The binder covered an exposed strand edge on its target, a GIY-YIG domain-containing protein from Bacteria candidate phyla, along with the aromatic and charged side chains around it.

Target sequence: MPSSELSVVFGYVYPLHSLANGSLYVGFTHNLKKRIAEHNKGLNRATQAYLPWELIYYEAHRNEVDARRREKYLKTTPGGRALKNMLREQFVDSHDLNHRKSTTGYA

Starting minibinder sequence: MSLREEVKQVLDQVASIAPNMSPEEAEKLVEILLEKIEKSGLNKNFVVHIFLDPKKSNKFRKITFEVPDEEEQ

Predicted complex (target, then binder):
């Protein structure tokens, strides 16, 4: 009788920021808690060399196709730049004026 | 699984990473997210954006809710 502790339907897209070298790693998982613990234990080859990594932002997508599209975009050069800009704006404490729209900026 | 339980799992990810979040704060956020989801239409796809404070208070810094535009193909 299978226990249904695996009833998670969310897909999580998460950037990690290395405190060792300042790089970003973008990942996707259905279980962010477990995946972050694996990164912090050095069990992921992509992130083990530049520990420690911090999580300061993540996205929970109800739709997995959207999550995979988001992850793919954030791994591109323009996507990575957009992500860095968004995170910098969020954590600049100098003047937290009205964020016009962090999700609807037209080019 | 109920929509409430799904939303609680989103926040449970944060509670494991930021253990100082109070249960009262978590329940308030669940109610806010549920209200937004219900107003946008049940069973709509949605994205929750969660910003954490990496140092102080171990609290959510900001949470935003988005329903992607499904008309684009």
């Amino acid at each position: 009788m299978p226990s249904s502790e695996l009833s998670v339907v969310f897909g999580y897209v998460y950037p990690l920021h290395s405190l060792a070298n300042g790089s970003l790693y973008v990942g996707f998982t259905h279980n962010l808690k477990k995946r972050i613990a694996e990164h912090n234990k050095g069990l992921n080859r992509a992130t083990q060399a530049y520990l420690p990594w911090e999580l300061i932002y993540y996205e929970a997508h109800r739709n997995e196709v959207d999550a995979r599209r988001r992850e793919k975009y954030l791994k591109t050069t323009p996507g990575g730049r957009a992500l860095k800009n968004m995170l910098r704006e969020q954590f600049v404490d100098s003047h937290d004026l009205n964020h016009r729209k962090s999700t609807t900026g037209y080019a | 699984m109920s929509l409430r339980e799904e939303v609680k799992q989103v926040l449970d990810q944060v509670a494991s990473i930021a253990p100082n979040m109070s249960p009262e704060e978590a329940e308030k956020l669940v109610e806010i997210l549920l209200e937004k989801i219900e107003k946008s239409g049940l069973n709509k796809n949605f994205v929750v954006h969660i910003f954490l404070d990496p140092k102080k208070s171990n609290k959510f810094r900001k949470i935003t809710f988005e329903v992607p535009d499904e008309e684009e193909q």

Binder residues 46 to 52 paired backbone to backbone with target residues 56 to 62, while the binder's first helix lay across target Phe10, Tyr12, Leu32 and Tyr58. Nothing here was measured; all structures and binding effects were computational predictions. Each variant introduced mutations into the working design, the best binder so far, and only improvements were carried forward.

The predicted effect of phenylalanine in place of Ile50 and tyrosine in place of Phe51 was neutral. Binder residue 50 kept its backbone hydrogen bond and packing with target Tyr58, and residue 51 still met target Tyr57, Met86 and Gln90, losing Leu87. The starting design remained.

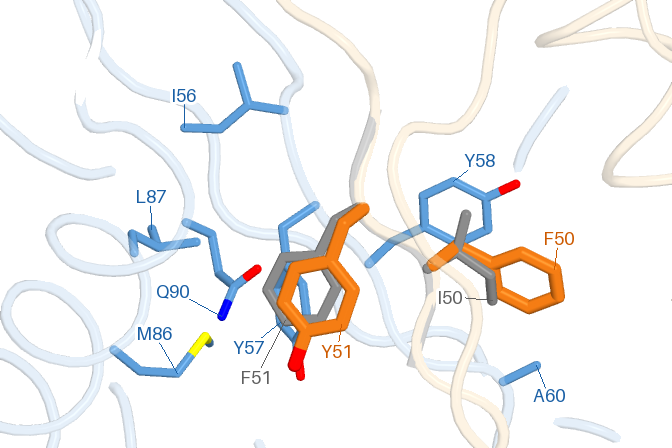
Phenylalanine in place of Ile50 and tyrosine in place of Phe51 near target Tyr57 and Tyr58, with old side chains gray, new ones orange and target residues blue. Only one of the repeated predictions is pictured each time, with dashes for its possible hydrogen bonds; a bond that most other predictions lack is treated as absent in the text.

Relative to the working design, a variant with glutamine in place of Met1, tyrosine in place of Phe46 and lysine in place of Arg61 was predicted to bind better. The tyrosine preserved the contacts with target Phe10 and Arg62, the lysine rested against target Gln90, and residue 1 stayed unengaged. The binder shifted, bringing its Leu34 onto target Phe10 and Ala60 but breaking its Glu6 salt bridge to target Arg62. All three mutations were kept, their contributions unresolved.

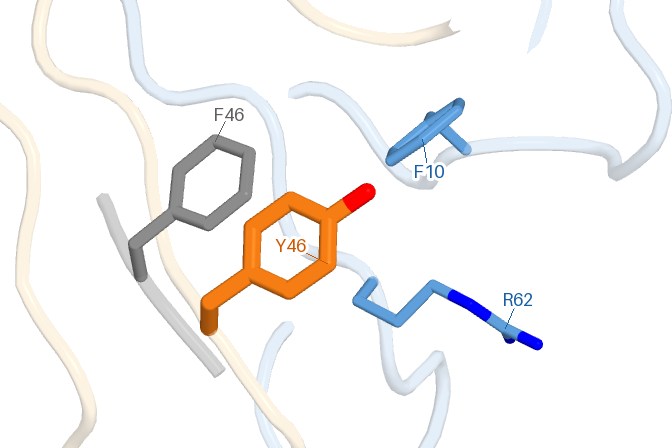
Tyrosine in place of Phe46, beside target Phe10 and Arg62.

With glutamate in place of Lys36 and phenylalanine in place of Ile50, binding was expected to improve. Binder residue 36 made no lasting contact, and residue 50 met target Tyr58 as before. Another shift exchanged the contacts of binder Glu31 and Leu34 for those of Glu6 with target Val8, Phe10 and Arg62, which may have helped. Both mutations were retained.

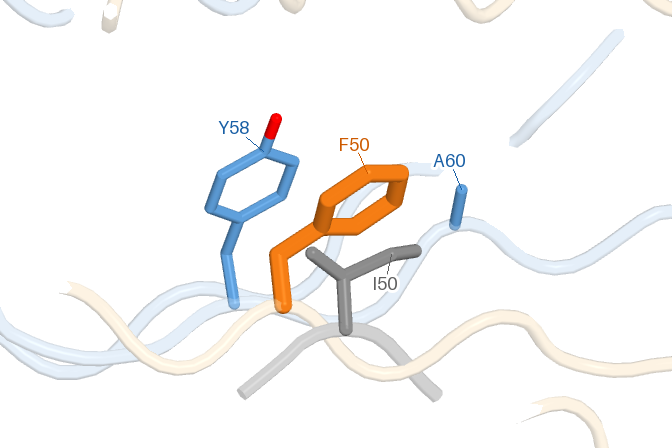
Phenylalanine in place of Ile50, near target Tyr58 and Ala60.

Carrying isoleucine in place of Phe50 and tyrosine in place of Phe51, the binder was predicted to bind like the working design. It shifted, and residue 51 left target Met86, but backbone pairing with target Tyr58 survived, perhaps explaining the tolerance.

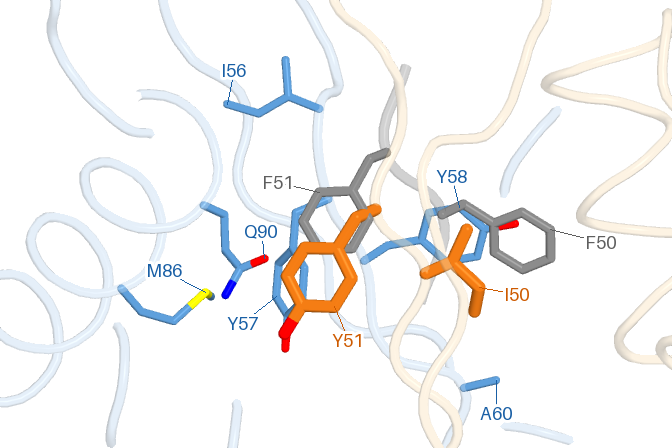
Isoleucine in place of Phe50 and tyrosine in place of Phe51, near target Tyr57, Tyr58 and Met86.

The computed effect of methionine in place of Leu52 and isoleucine in place of Pro54 was strongly negative. The leucine had gripped target Leu55 and Ile56, and the proline had touched target Phe91. The variant could not be placed reliably, so its contacts offered no explanation.

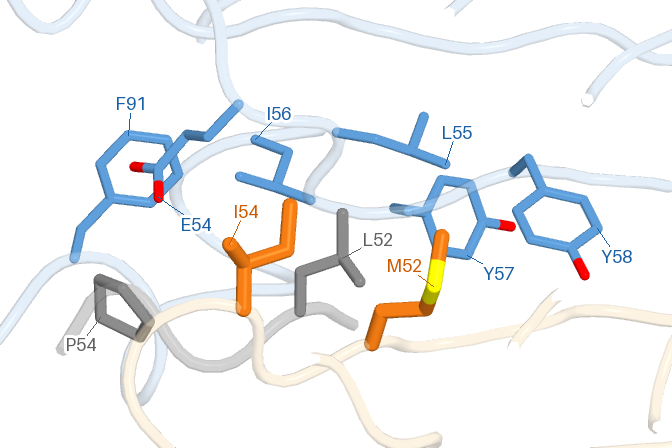
Methionine in place of Leu52 and isoleucine in place of Pro54, with target Leu55, Ile56 and Phe91.

Against the working design, asparagine in place of Lys44 and isoleucine in place of Val48 gave weaker predicted binding. Binder residue 48 kept its backbone bond to target Ala60. The shorter asparagine only grazed target Arg62, where lysine had packed, and binder Asn45 lost its hydrogen bond to target Asn63, suggesting a loosened loop.

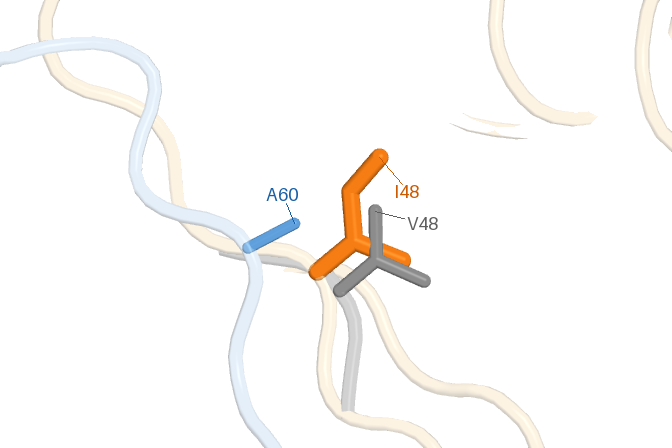
Isoleucine in place of Val48, beside target Ala60.

With leucine in place of Gln9 and isoleucine in place of Val48, binding was expected to be comparable. The leucine reached target Val8 as well as Phe10, though binder Lys44 stopped packing against target Arg62. Isoleucine again preserved the backbone bond, hinting that the previous loss came from position 44.

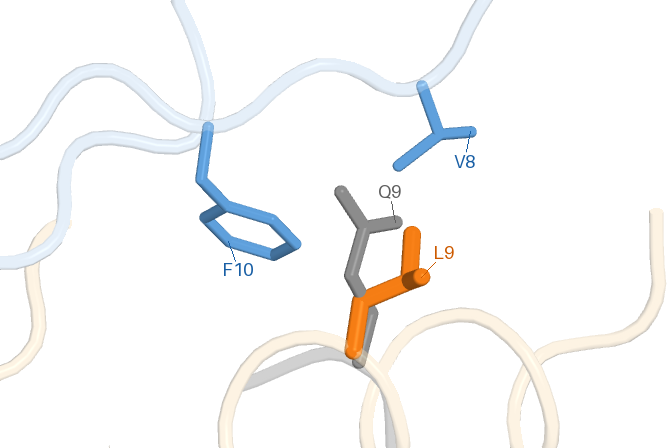
Leucine in place of Gln9, near target Val8 and Phe10.

Carrying tyrosine in place of Glu6, serine in place of Val47 and tyrosine in place of Lys62, the binder was predicted to bind far worse. In a shifted pose, residue 6 kept only target Phe10, losing Val8 and the salt bridge to Arg62. The small serine lost target Glu59, and binder residue 62 remained peripheral. These losses probably acted together.

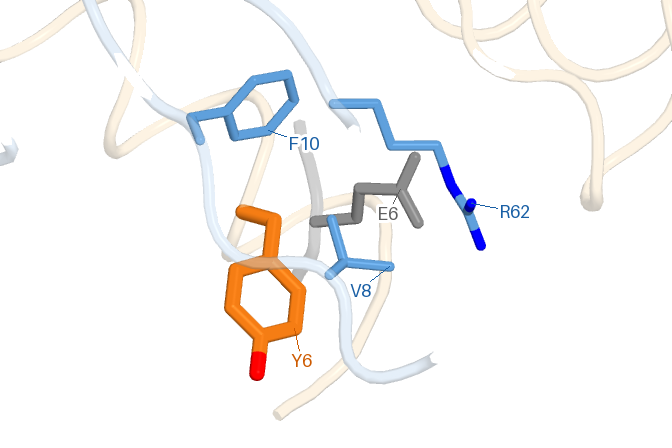
Tyrosine in place of Glu6, with target Val8, Phe10 and Arg62.

The modelled effect of isoleucine in place of Gln13 and lysine in place of Leu52 was negative. The glutamine had touched target Tyr12 and hydrogen-bonded to the backbone of target Leu32; isoleucine held neither. The lysine kept the leucine's contacts and added target Tyr58, but the binder moved and its Glu6 lost its packing.

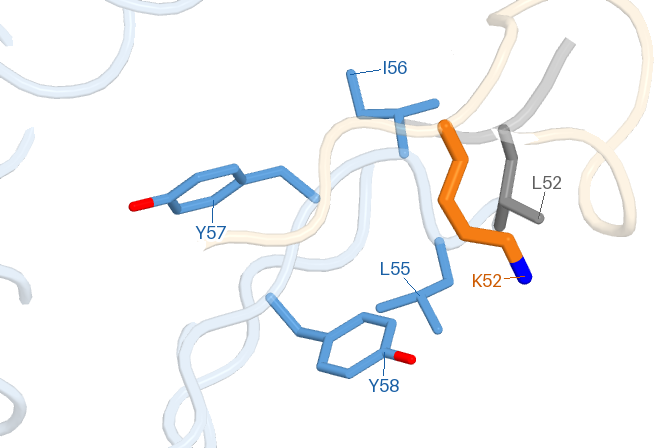
Lysine in place of Leu52, near target Leu55, Ile56 and Tyr58.

Relative to the working design, glutamate in place of Lys44 and tyrosine in place of His49 weakened predicted binding. The glutamate removed a like-charge pairing with target Arg62, but the tyrosine lacked the histidine's hydrogen bond to target Tyr57, and binder Val47 left target Glu59. Those losses may have outweighed any electrostatic relief.

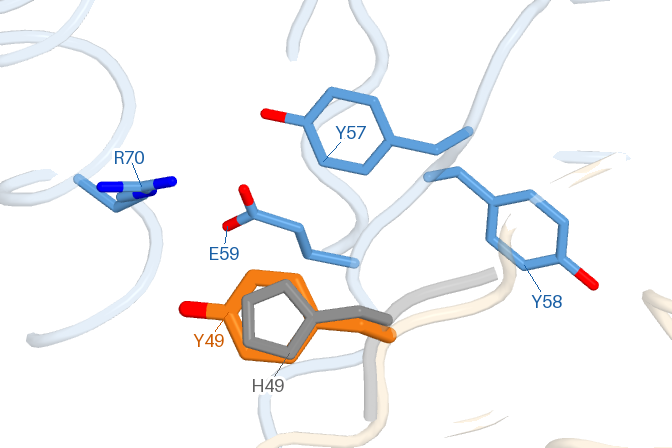
Tyrosine in place of His49, beside target Tyr57 and Glu59.

With serine in place of both Glu6 and Gln13, binding was expected to be much poorer. The serines still touched target Val8, Phe10 and Tyr12, but the salt bridge to target Arg62 and the hydrogen bond to target Leu32 vanished, plausibly because serine is short and uncharged.

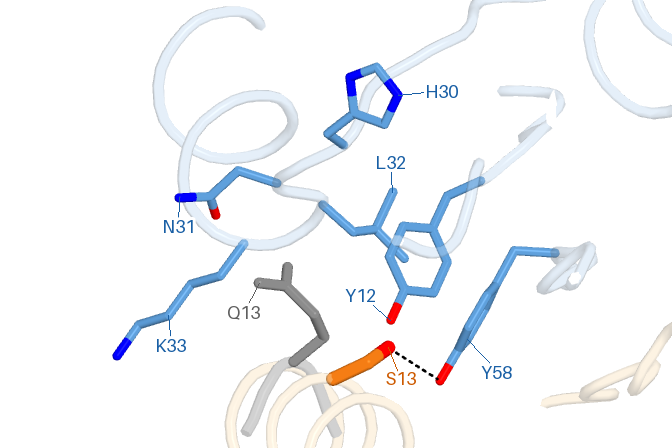
Serine in place of Gln13, near target Tyr12 and Leu32.

Carrying methionine in place of Gln13 and arginine in place of Lys39, the binder was predicted to bind better than the working design. Methionine gave up the hydrogen bond but packed against target Asn31 and Leu32 as well as Tyr12, and binder Ile17 gained target Lys33. Residue 39 stayed off the interface, making the long, flexible methionine the likelier cause. Both mutations were adopted.

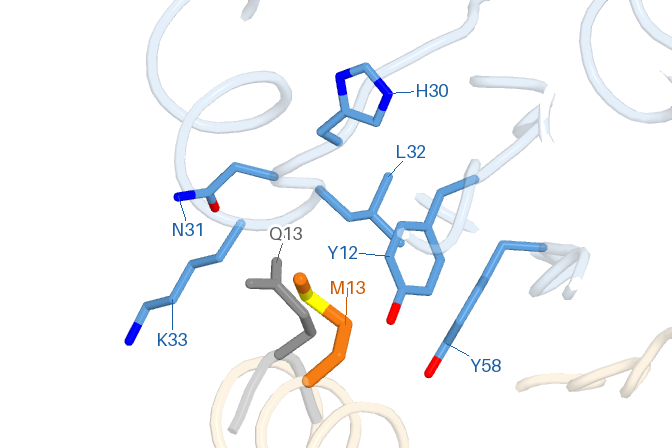
Methionine in place of Gln13, with target Tyr12, Asn31 and Leu32.

The predicted effect of asparagine in place of Lys44 and lysine in place of His49 was sharply negative. The binder's loop again slackened at target Arg62 and Asn63. The new lysine lost the hydrogen bond to target Tyr57 and put a positive charge near target Arg70.

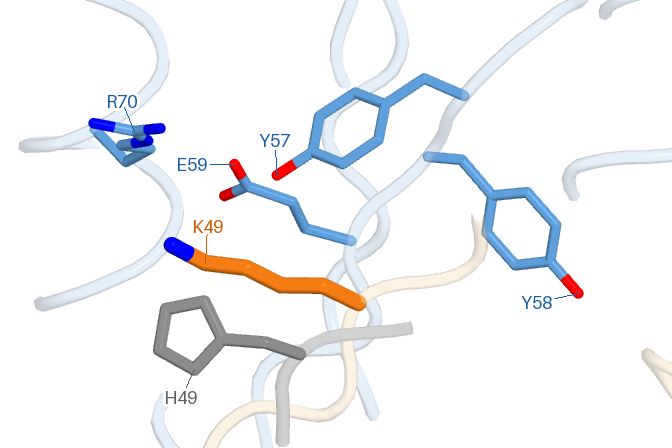
Lysine in place of His49, near target Tyr57, Glu59 and Arg70.

Compared with the working design, valine in place of Ile17 and glutamine in place of Phe51 lowered computed binding. The smaller valine no longer reached target Leu55, and the polar glutamine kept target Tyr57 but lost Met86 and Gln90. Reduced hydrophobic packing was the probable cost.

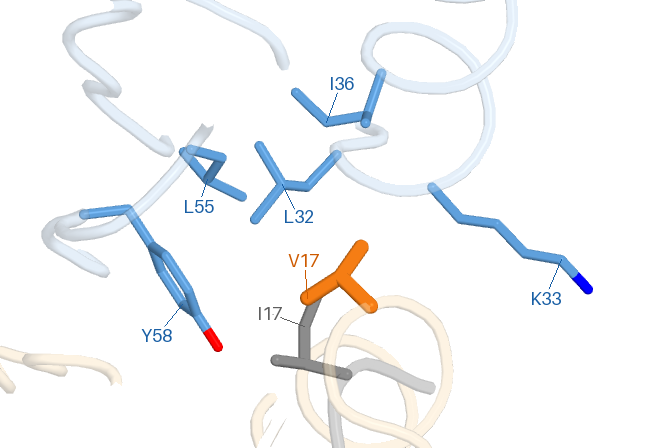
Valine in place of Ile17, with target Leu32, Lys33, Leu55 and Tyr58.

With alanine in place of Pro23 and valine in place of Phe65, binding was expected to be far poorer. Neither position engaged the target before or after, yet the binder moved, its second helix displacing Glu6 from target Val8, Phe10 and Arg62. A disturbance within the binder's own fold may have been responsible.

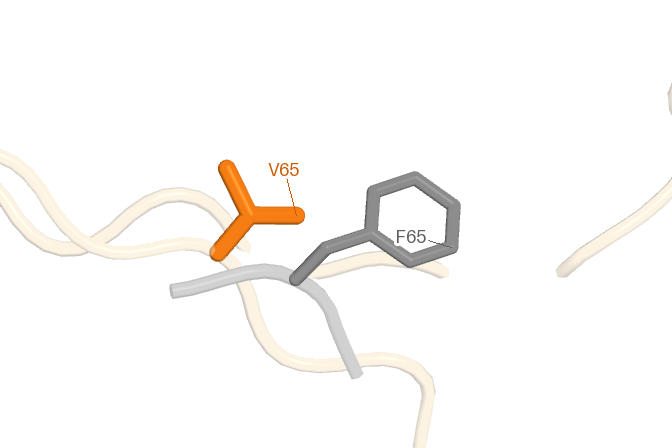
Valine in place of Phe65, with no target residue near enough to draw.

Carrying leucine in place of Val14 and lysine in place of His49, the binder was predicted to bind much like the working design. Residue 14 still only brushed target Tyr58. The lysine again lost the bond to target Tyr57 and approached target Arg70, while binder Lys62 gained a hydrogen bond to target Gln90. Lysine at 49 was thus tolerable here, casting further suspicion on asparagine at 44.

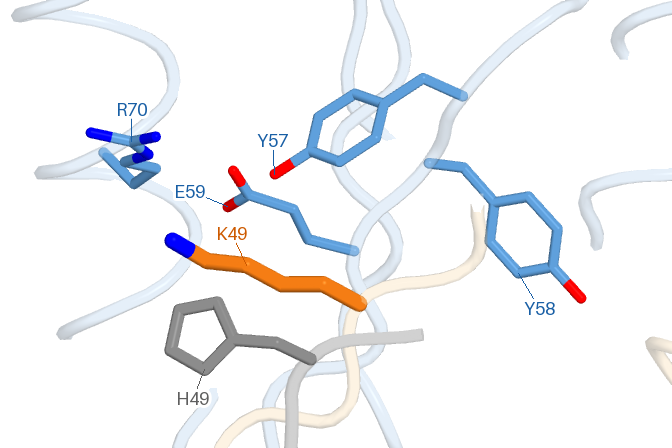
Lysine in place of His49, beside target Tyr57, Glu59 and Arg70.

The best design was the one completed by Met13 and Arg39, which also carried Gln1, Glu36, Tyr46, Phe50 and Lys61. Its interface was confidently modelled, and its predicted binding was far better than at the start.

Final sequence: QSLREEVKQVLDMVASIAPNMSPEEAEKLVEILLEEIERSGLNKNYVVHFFLDPKKSNKFKKITFEVPDEEEQ

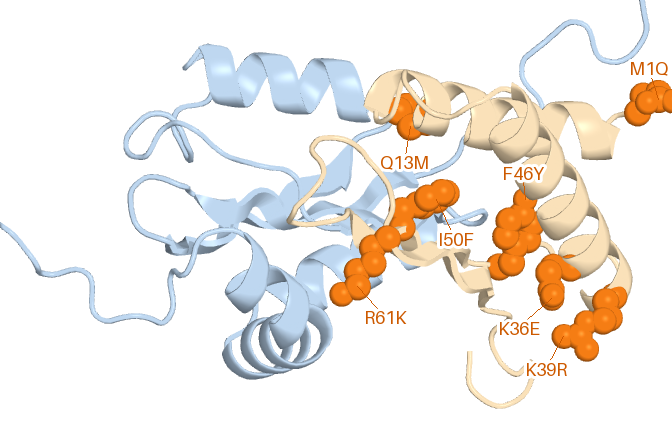
The final complex, with the target pale blue, the binder pale orange and side chains that differ from the start as orange spheres.

The predictions favored a binder whose residues 46, 48, 50 and 52 paired with the backbone of target Arg62, Ala60, Tyr58 and Ile56. They leaned toward aromatic side chains at binder positions 46 and 51, hydrophobic ones at 48 and 50, and leucine at 52. On the binder's helix they favored glutamate at 6 opposite target Arg62, methionine at 13 against target Tyr12 and Leu32, and isoleucine at 17 reaching target Leu55. Variants fared worse when they shortened these helix side chains, replaced binder Lys44 despite its like-charged neighbor, altered binder Leu52 and Pro54, or changed binder Pro23 and Phe65 away from the interface. Because mutations always came in groups, each single-position preference remained an inference.